# Editing a nanobody against a Roseivirga DUF1330 protein

A methionine on a helix near the target's N terminus offered a flexible, greasy side chain to the binder. Around it lay a mostly helical site with a second methionine, several glutamines and a few charged residues. The target was a DUF1330 domain-containing protein from Roseivirga, and the binder was a 121-residue nanobody (VHH).

Target sequence: MHINPTPEQQQQFMKMPDLGPVFMINMLKFKTDGLAKYQAYMKAVAPLIAEVGAELVWSGQPLSILIGPTDETLWDAVLIVKYPNKMALAQLGGHPDYPGHLRTDALVDSRLIATTELSLL

Starting nanobody: QVQLQESGGGLVQAGGSLRLSCAASGRTSNLLQMGWYRQAPGKERELVATITNRGRINYADSVRGRFTIARDNAKNTVYLQMNSLNPEDTAVYYCNALVMDPDTGDYKSYWGQGTQVTVSS

A model of the two together, with the target as the first chain:
């Protein structure tokens, strides 16, 4: 069960080089009634996301696992949020009005992966 | 506990200039970033400019080239030089400081009470 970053993960994140925009990959597994609670969280956090210059780029409902371990369960939602830099993410998470309890109340598990653009072609 | 005191707001004619300053006091040992946000009537608060403890600067597109942020690390003070002001810049300007709590590693964001900038046509 992984819902919130640890102090060590937050310190490690600050030590990373500043590589420009950061795309945060969220994978979410909901509690009972968790989708409705997560939607309430998104409504509450939306002004703060806008304030730091971030944007919800994409959200999707997983349909199936085509490649993976046979005992792996499907995530309930996947989101991509673009931040202009890593400091914008830290600013959001440290904001006094950040509605973190709404996110915690919605989830039984999550992954939050920081990425930067990678040119493959 | 970080306290922020803004100054330098006021009334100015379009095309004019103002310089805002913000002094941080209290527990400032792990200051990561300072910056300026603004909120116009009926709008959400938005990023204007930030500067990290290592001197990396970010500007909103709407102010790039007109506003300049600078920091005096010895005084824990940030300045915003605002040139070529137009009526759309009318807002309450808030100073912000982002710190990492040295004991927990959590990010914490602190806000000033705001200073009014009014640009008349």
């Amino acid at each position: 069960m992984h819902i919130n970053p640890t102090p060590e993960q937050q310190q490690q994140f600050m030590k990373m080089p500043d590589l420009g925009p950061v795309f945060m990959i969220n994978m979410l597994k909901f509690k009972t009634d968790g989708l409705a609670k997560y939607q309430a969280y998104m409504k509450a956090v939306a002004p703060l996301i806008a304030e730091v210059g971030a944007e919800l780029v994409w959200s999707g409902q997983p349909l199936s696992i085509l490649i993976g371990p046979t005992d792996e369960t499907l995530w309930d939602a996947v989101l991509i949020v673009k931040y202009p830099n890593k400091m914008a993410l830290a600013q959001l998470g440290g904001h006094p009005d950040y509605p973190g309890h709404l996110r915690t109340d919605a989830l039984v598990d999550s992954r939050l992966i920081a990425t930067t653009e990678l040119s493959l072609l | 506990q970080v306290q922020l005191q803004e100054s330098g707001g006021g009334l100015v004619q379009a095309g004019g200039s103002l310089r805002l300053s913000c002094a941080a006091s209290g527990r400032t040992s792990n200051l990561l970033q300072m910056g300026w946000y603004r909120q116009a009537p009926g709008k959400e608060r938005e990023l204007v400019a930030t500067i990290t403890n290592r001197g990396r600067i970010n500007y909103a597109d709407s102010v790039r080239g007109r506003f300049t942020i600078a920091r005096d690390n010895a005084k824990n003070t940030v300045y915003l030089q605002m040139n070529s002001l137009n009526p759309e810049d009318t807002a309450v300007y808030y100073c912000n400081a982002l710190v990492m709590d040295p004991d927990t590693g959590d990010y914490k964001s602190y806000w000033g009470q705001g200073t009014q900038v009014t640009v008349s046509s």

Every structure and binding outcome here came from computation, and none from experiment. Residues are numbered sequentially along each chain, not by an antibody scheme.

In the starting model, the nanobody's CDR1 and CDR2 loops met the target's methionines, M14 and M87, while CDR3 ran past target Q10, A90 and Q91. The framework also took part, with Y37, R45, L47 and W111 gathered around target E51. Each trial edited the best design so far.

## Trial 1: L32->Y and T52->I

The variant with L32->Y and T52->I was predicted to bind far less strongly than the starting design. L32 in CDR1 had packed on target M14, and T52 in CDR2 on target M87. No reliable pose emerged, so the new contacts were unknown. Both replacements were larger and may have crowded the methionines, but neither could be blamed individually. Both were dropped.

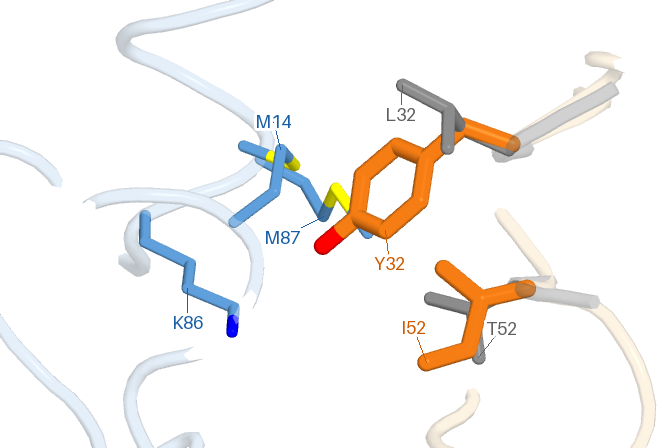
L32->Y and T52->I, laid onto the earlier pose near target M14, K86 and M87, with old side chains gray, new ones orange and target residues blue. The close-ups each come from a single predicted structure, whose polar contacts are dashed; the description keeps to bonds found in a majority of the models.

## Trial 2: Q33->G, Y107->D and K108->D

The model suggested that Q33->G, Y107->D and K108->D together severely hindered recognition of the target. Q33 in CDR1 had rested on target M87. In CDR3, Y107 had hydrogen-bonded to the backbone of target Q10 and packed against Q10, M14 and A90, while K108 only grazed target G94.

The variant could not be placed with confidence and was discarded. Glycine has no side chain, and aspartate is a short, charged substitute for an aromatic ring, so lost packing was a plausible cause.

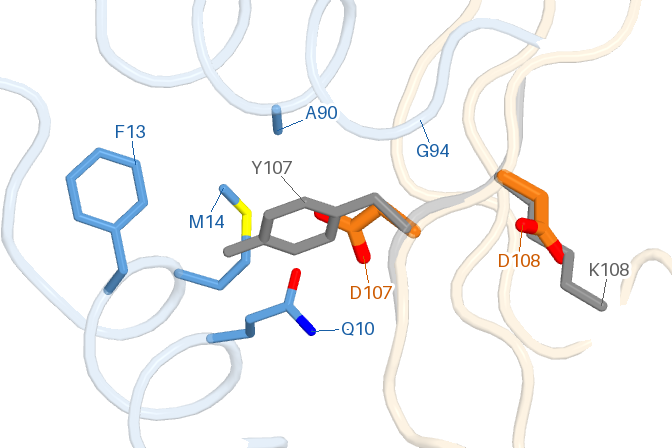
Y107->D and K108->D, overlaid on the earlier pose beside target Q10, F13, M14, A90 and G94.

## Trial 3: N58->H

I'd call N58->H a predicted winner for binding the target. N58 in CDR2 had only brushed target N85, whereas histidine packed on the neighboring P84. Flat aromatic rings often sit well against proline, which may explain the gain. This variant became the best design so far.

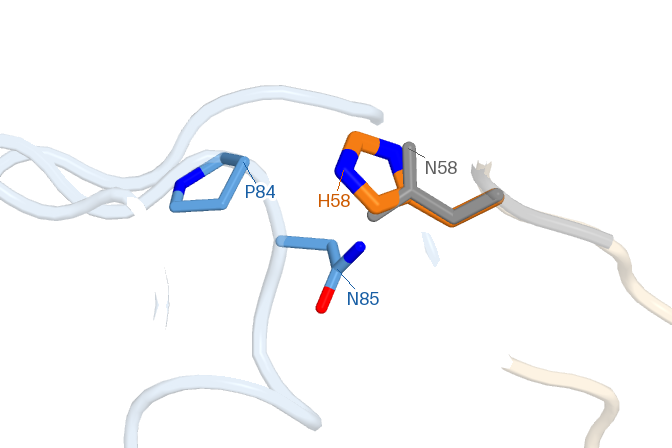
N58->H beside target P84 and N85.

## Trial 4: L32->A and L98->W

In silico, affinity declined sharply with L32->A and L98->W. L32 had lain against target M14, and L98 in CDR3 against target A90 and Q91. The variant had no trustworthy pose. Alanine may have left a gap, or tryptophan may have been too bulky against the helix, and the trial could not distinguish these explanations. Both leucines stayed.

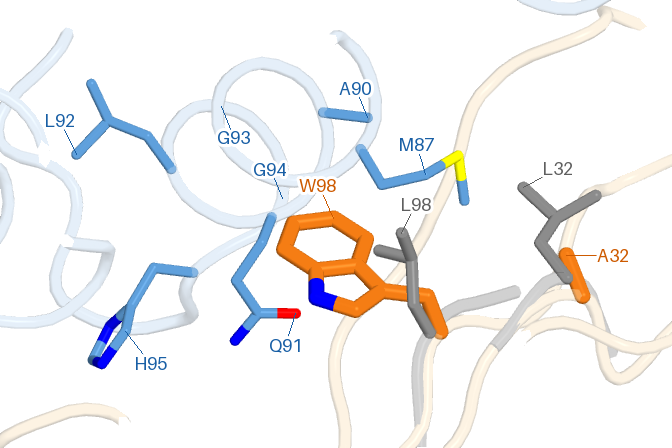
L98->W and L32->A, placed on the earlier pose near target M87, A90, Q91 and G94.

## Trial 5: G105->H and Y107->L

The sequence containing G105->H and Y107->L was predicted to bind much more loosely. These CDR3 positions had both hydrogen-bonded to target Q10, G105 through its own backbone. No convincing complex was found. Leucine kept a hydrophobic side chain at 107 but lacked tyrosine's ring and hydroxyl, while replacing glycine may have strained the loop. Neither edit was kept.

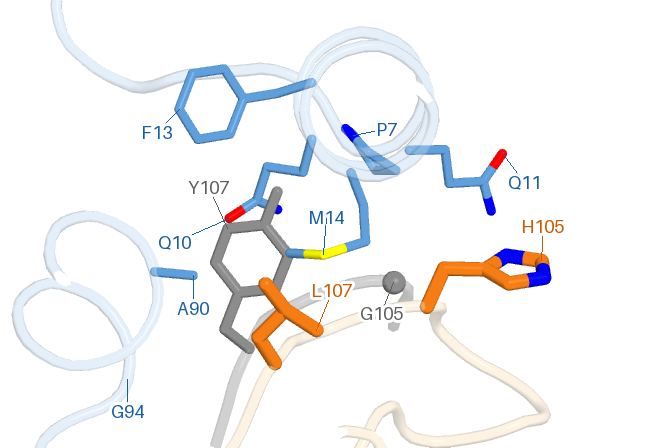
Y107->L and G105->H, superimposed on the earlier pose near target P7, Q10, M14 and A90.

## Trial 6: R56->P and S109->A

My read on R56->P with S109->A was a probable gain in predicted affinity. R56 in CDR2 had packed on target D18 and formed a salt bridge with it. Proline kept the packing without the charge. In CDR3, A109 retained serine's backbone-to-backbone hydrogen bond with target G94, which needs no particular side chain.

The contacts did not explain the improvement. Proline may have stiffened CDR2 in a useful shape, but the two edits were not separated. Both were carried forward.

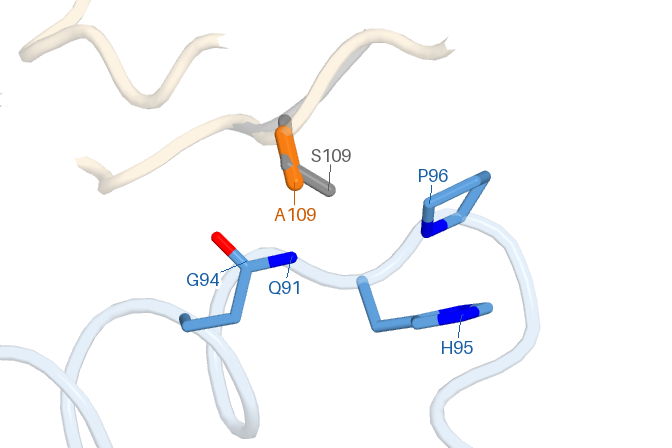
S109->A near target Q91, G94, H95 and P96.

## Trial 7: H58->N and M100->Q

With H58->N and M100->Q, the variant was predicted to bind about as strongly as the best design so far. Restoring asparagine gave up the packing on target P84 for a faint touch on N85. In CDR3, M100 had packed on target Q11 and M14, whereas glutamine hydrogen-bonded to the backbone of target Q10.

Elsewhere, binder Y37, L47 and P56 lost their packing on target Q91, V52 and D18, respectively. Gains and losses may have cancelled, and the pair was not adopted.

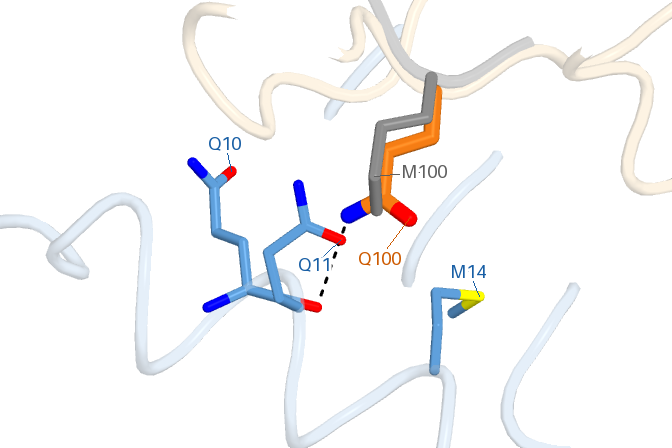
M100->Q beside target Q10, Q11 and M14.

## Trial 8: P56->R and N96->R

Modelling indicated that P56->R with N96->R greatly hindered recognition. P56 had packed on target D18, and N96 in CDR3 had made only slight contact with target Q91. The variant yielded no dependable pose and was dropped. Earlier designs had accommodated R56, so suspicion fell on the long, charged arginine at 96, although that edit was never tested alone.

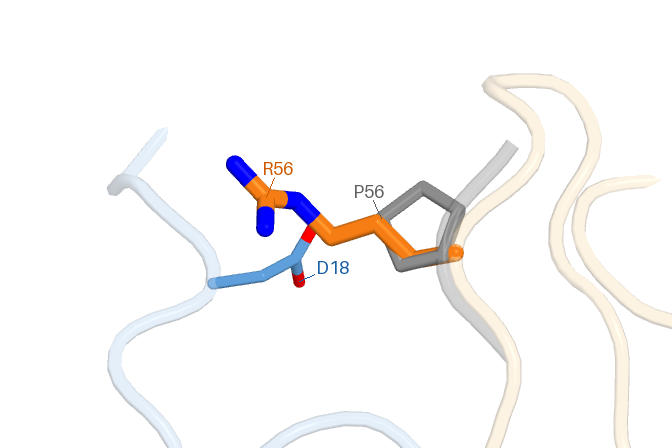
P56->R, laid onto the earlier pose next to target D18.

## Trial 9: P56->A

I'd call P56->A a loser for predicted binding, by a wide margin. Alanine scarcely reached target D18, where proline had packed, and binder G105 lost its backbone hydrogen bond to target Q10. Both arginine and proline had made real contact with D18, so alanine was probably too small. The change in CDR3 also hinted at a shift beyond the edited loop. P56 stayed.

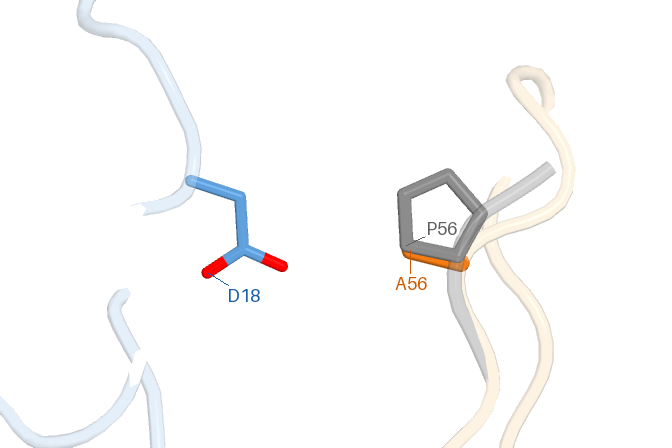
P56->A next to target D18.

## Trial 10: H58->R and G105->K

Computed affinity fell steeply with H58->R and G105->K. H58 had rested on target P84, and the backbone of G105 had bonded to target Q10. With no reliable pose, neither new side chain could be assessed. Both replacements of G105 had now accompanied large losses, consistent with a need for glycine, but each had come with another edit. The pair was discarded.

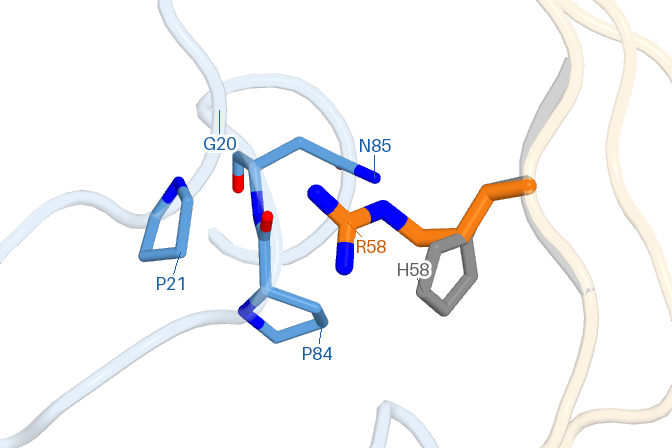
H58->R, overlaid on the earlier pose near target G20, P21, P84 and N85.

## Trial 11: Y107->H

The sequence containing Y107->H was expected to bind far more loosely. Tyrosine had packed across target Q10, M14 and A90 while hydrogen-bonding to the Q10 backbone, and the histidine variant could not be confidently positioned.

This single edit isolated the importance of Y107, which was retained. Histidine is aromatic and can donate a hydrogen bond, but it is shorter and more polar. Like aspartate and leucine, it probably could not supply tyrosine's combination of reach, broad packing and a polar tip.

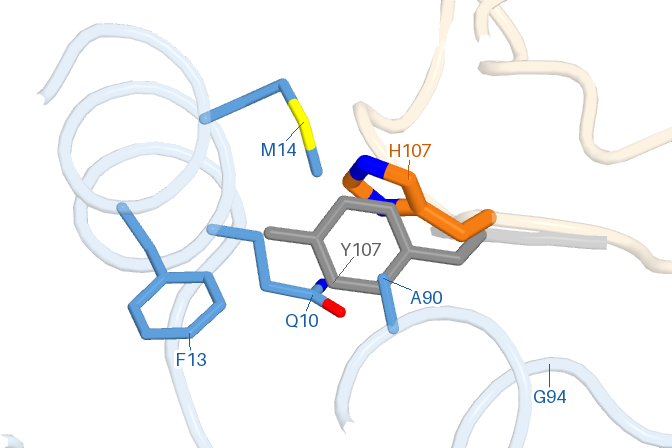
Y107->H, placed on the earlier pose among target Q10, F13, M14, A90 and G94.

## Trial 12: D106->H

For D106->H, my read was probably no real difference in predicted affinity. Both side chains at this CDR3 position hydrogen-bonded to target Q10. A glutamine amide can donate or accept hydrogen bonds, so a polar partner seemed sufficient, with or without negative charge. D106 remained.

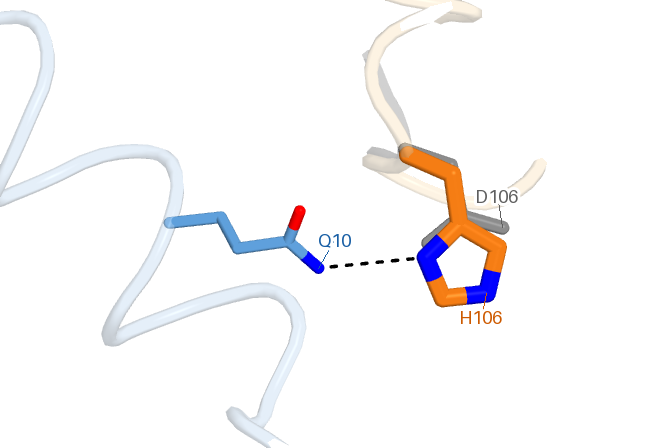
D106->H beside target Q10.

## Trial 13: T52->S, R54->E and M100->Q

The variant combining T52->S, R54->E and M100->Q was predicted to bind more strongly than the best design so far. In CDR2, R54 had placed a positive charge near target K86, and glutamate turned that unfavorable pairing into a salt bridge. S52 kept threonine's packing on target M87. Q100 again exchanged packing on target Q11 and M14 for a hydrogen bond to the Q10 backbone.

The charge reversal offered the clearest chemical explanation, but no variant isolated it. All three edits were carried forward.

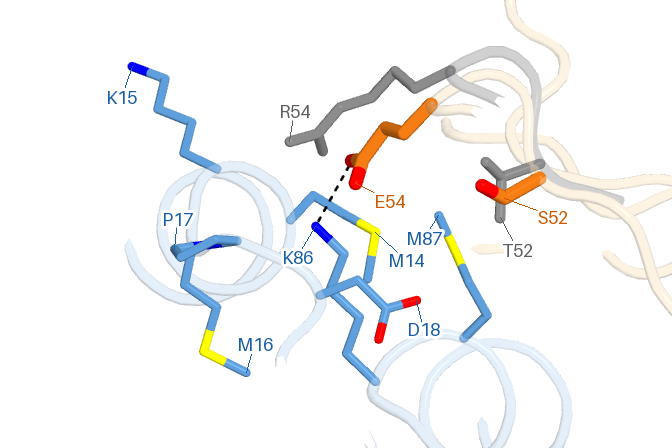
R54->E and T52->S near target M14, D18, K86 and M87.

## Trial 14: L32->R

The model suggested that L32->R strongly hindered recognition. By this stage L32 packed on both target M14 and M87, whereas arginine kept only M14. Binder S52 also lost M87, Q100 lost its bond to the target Q10 backbone, and Y107 stopped packing on Q10. A new hydrogen bond from binder N96 to target Q91 did not compensate. A long, charged side chain probably fitted poorly between the greasy methionines, and L32 stayed.

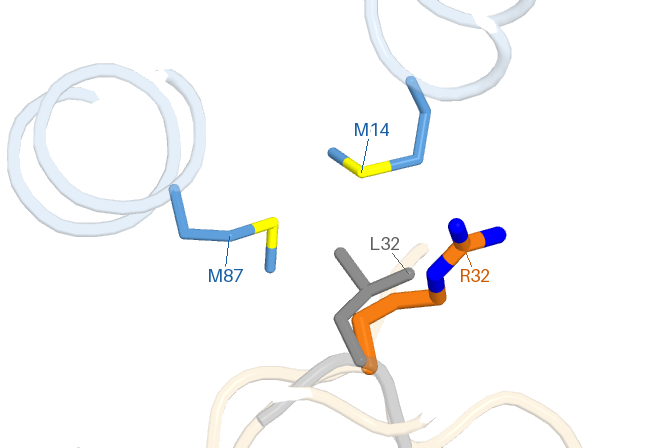
L32->R beside target M14 and M87.

## Trial 15: D103->A and K108->R

I'd call D103->A with K108->R roughly neutral for predicted binding. Neither aspartate nor alanine at 103 made lasting contact with the target, and arginine at 108 skimmed target G94 just as lysine had. These CDR3 side chains appeared peripheral to the interface. The edits were not kept.

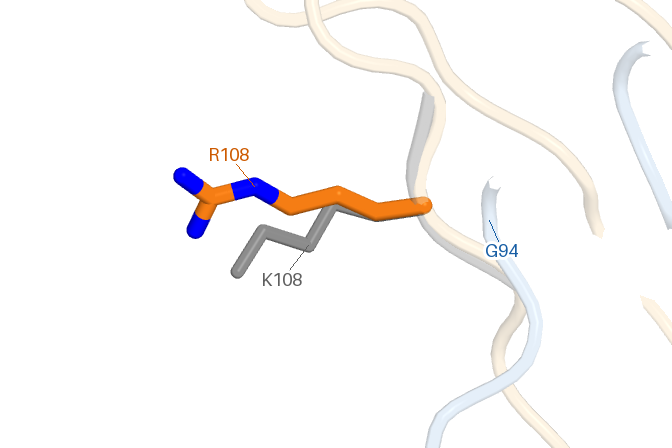
K108->R near target G94.

## Trial 16: L32->I and L98->I

In silico, affinity dropped far below that of the best design so far with L32->I and L98->I. I32 kept target M87 but lost M14, and I98 kept target Q91 but lost A90. Binder S52 lost its packing on M87, and Q100 and Y107 lost their bonds to the target Q10 backbone, although binder N96 gained a hydrogen bond to Q91.

Isoleucine has leucine's size but branches closer to the backbone, so shape probably mattered at one or both positions. Neither edit was adopted.

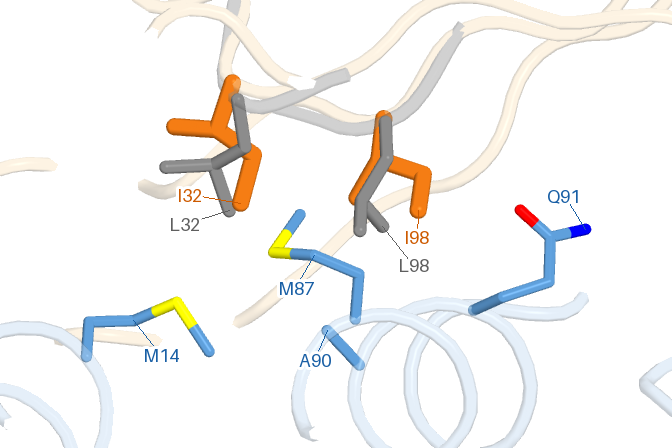
L98->I and L32->I near target M14, M87, A90 and Q91.

## The final design

The best design overall came from trial 13 and carried T52->S, R54->E, R56->P, N58->H, M100->Q and S109->A. It was predicted to bind far better than the starting nanobody, with a confidently modelled interface.

Final nanobody: QVQLQESGGGLVQAGGSLRLSCAASGRTSNLLQMGWYRQAPGKERELVATISNEGPIHYADSVRGRFTIARDNAKNTVYLQMNSLNPEDTAVYYCNALVQDPDTGDYKAYWGQGTQVTVSS

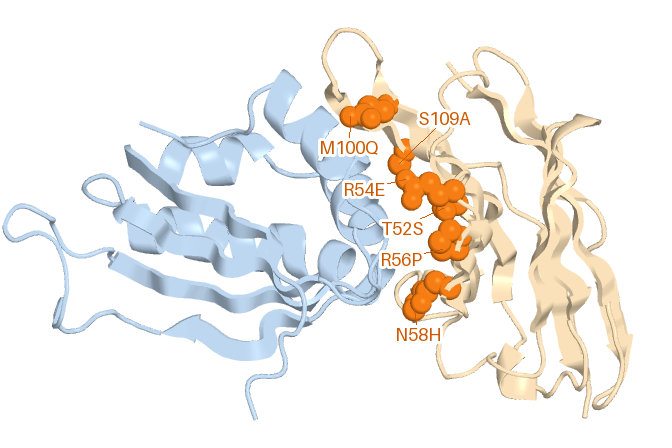
The final complex, with the target pale blue, the binder pale orange and side chains that differ from the start shown as orange spheres.

## What this target wants from a binder

The predictions favored a closely fitted hydrophobic center, with binder L32 spanning target M14 and M87, and Y107 covering target Q10, M14 and A90 while bonding to the Q10 backbone. Single edits supported both choices. L98 on target A90 and Q91, Q33 on target M87 and glycine at 105 also looked worth preserving, though they were changed only in combinations.

In CDR2, the predictions favored histidine at 58 against target P84 and proline at 56 against target D18. The best combination also placed an acidic residue at 54 opposite target K86, a small serine at 52, and a hydrogen-bonding glutamine at 100 in CDR3. Position 106 accepted either polar partner tried for target Q10, and 103 and 108 tolerated modest changes. The framework contacts around target E51, including the R45 salt bridge, and the backbone bond from binder 109 to target G94 were present in both the starting and final models. The framework residues were never edited, so their importance remained untested.

The predictions argued most directly against arginine at 32, alanine at 56 and histidine at 107. More tentatively, they disfavored added bulk at 52, 96, 98 or 105, and any replacement of the leucines at 32 and 98, even by isoleucine.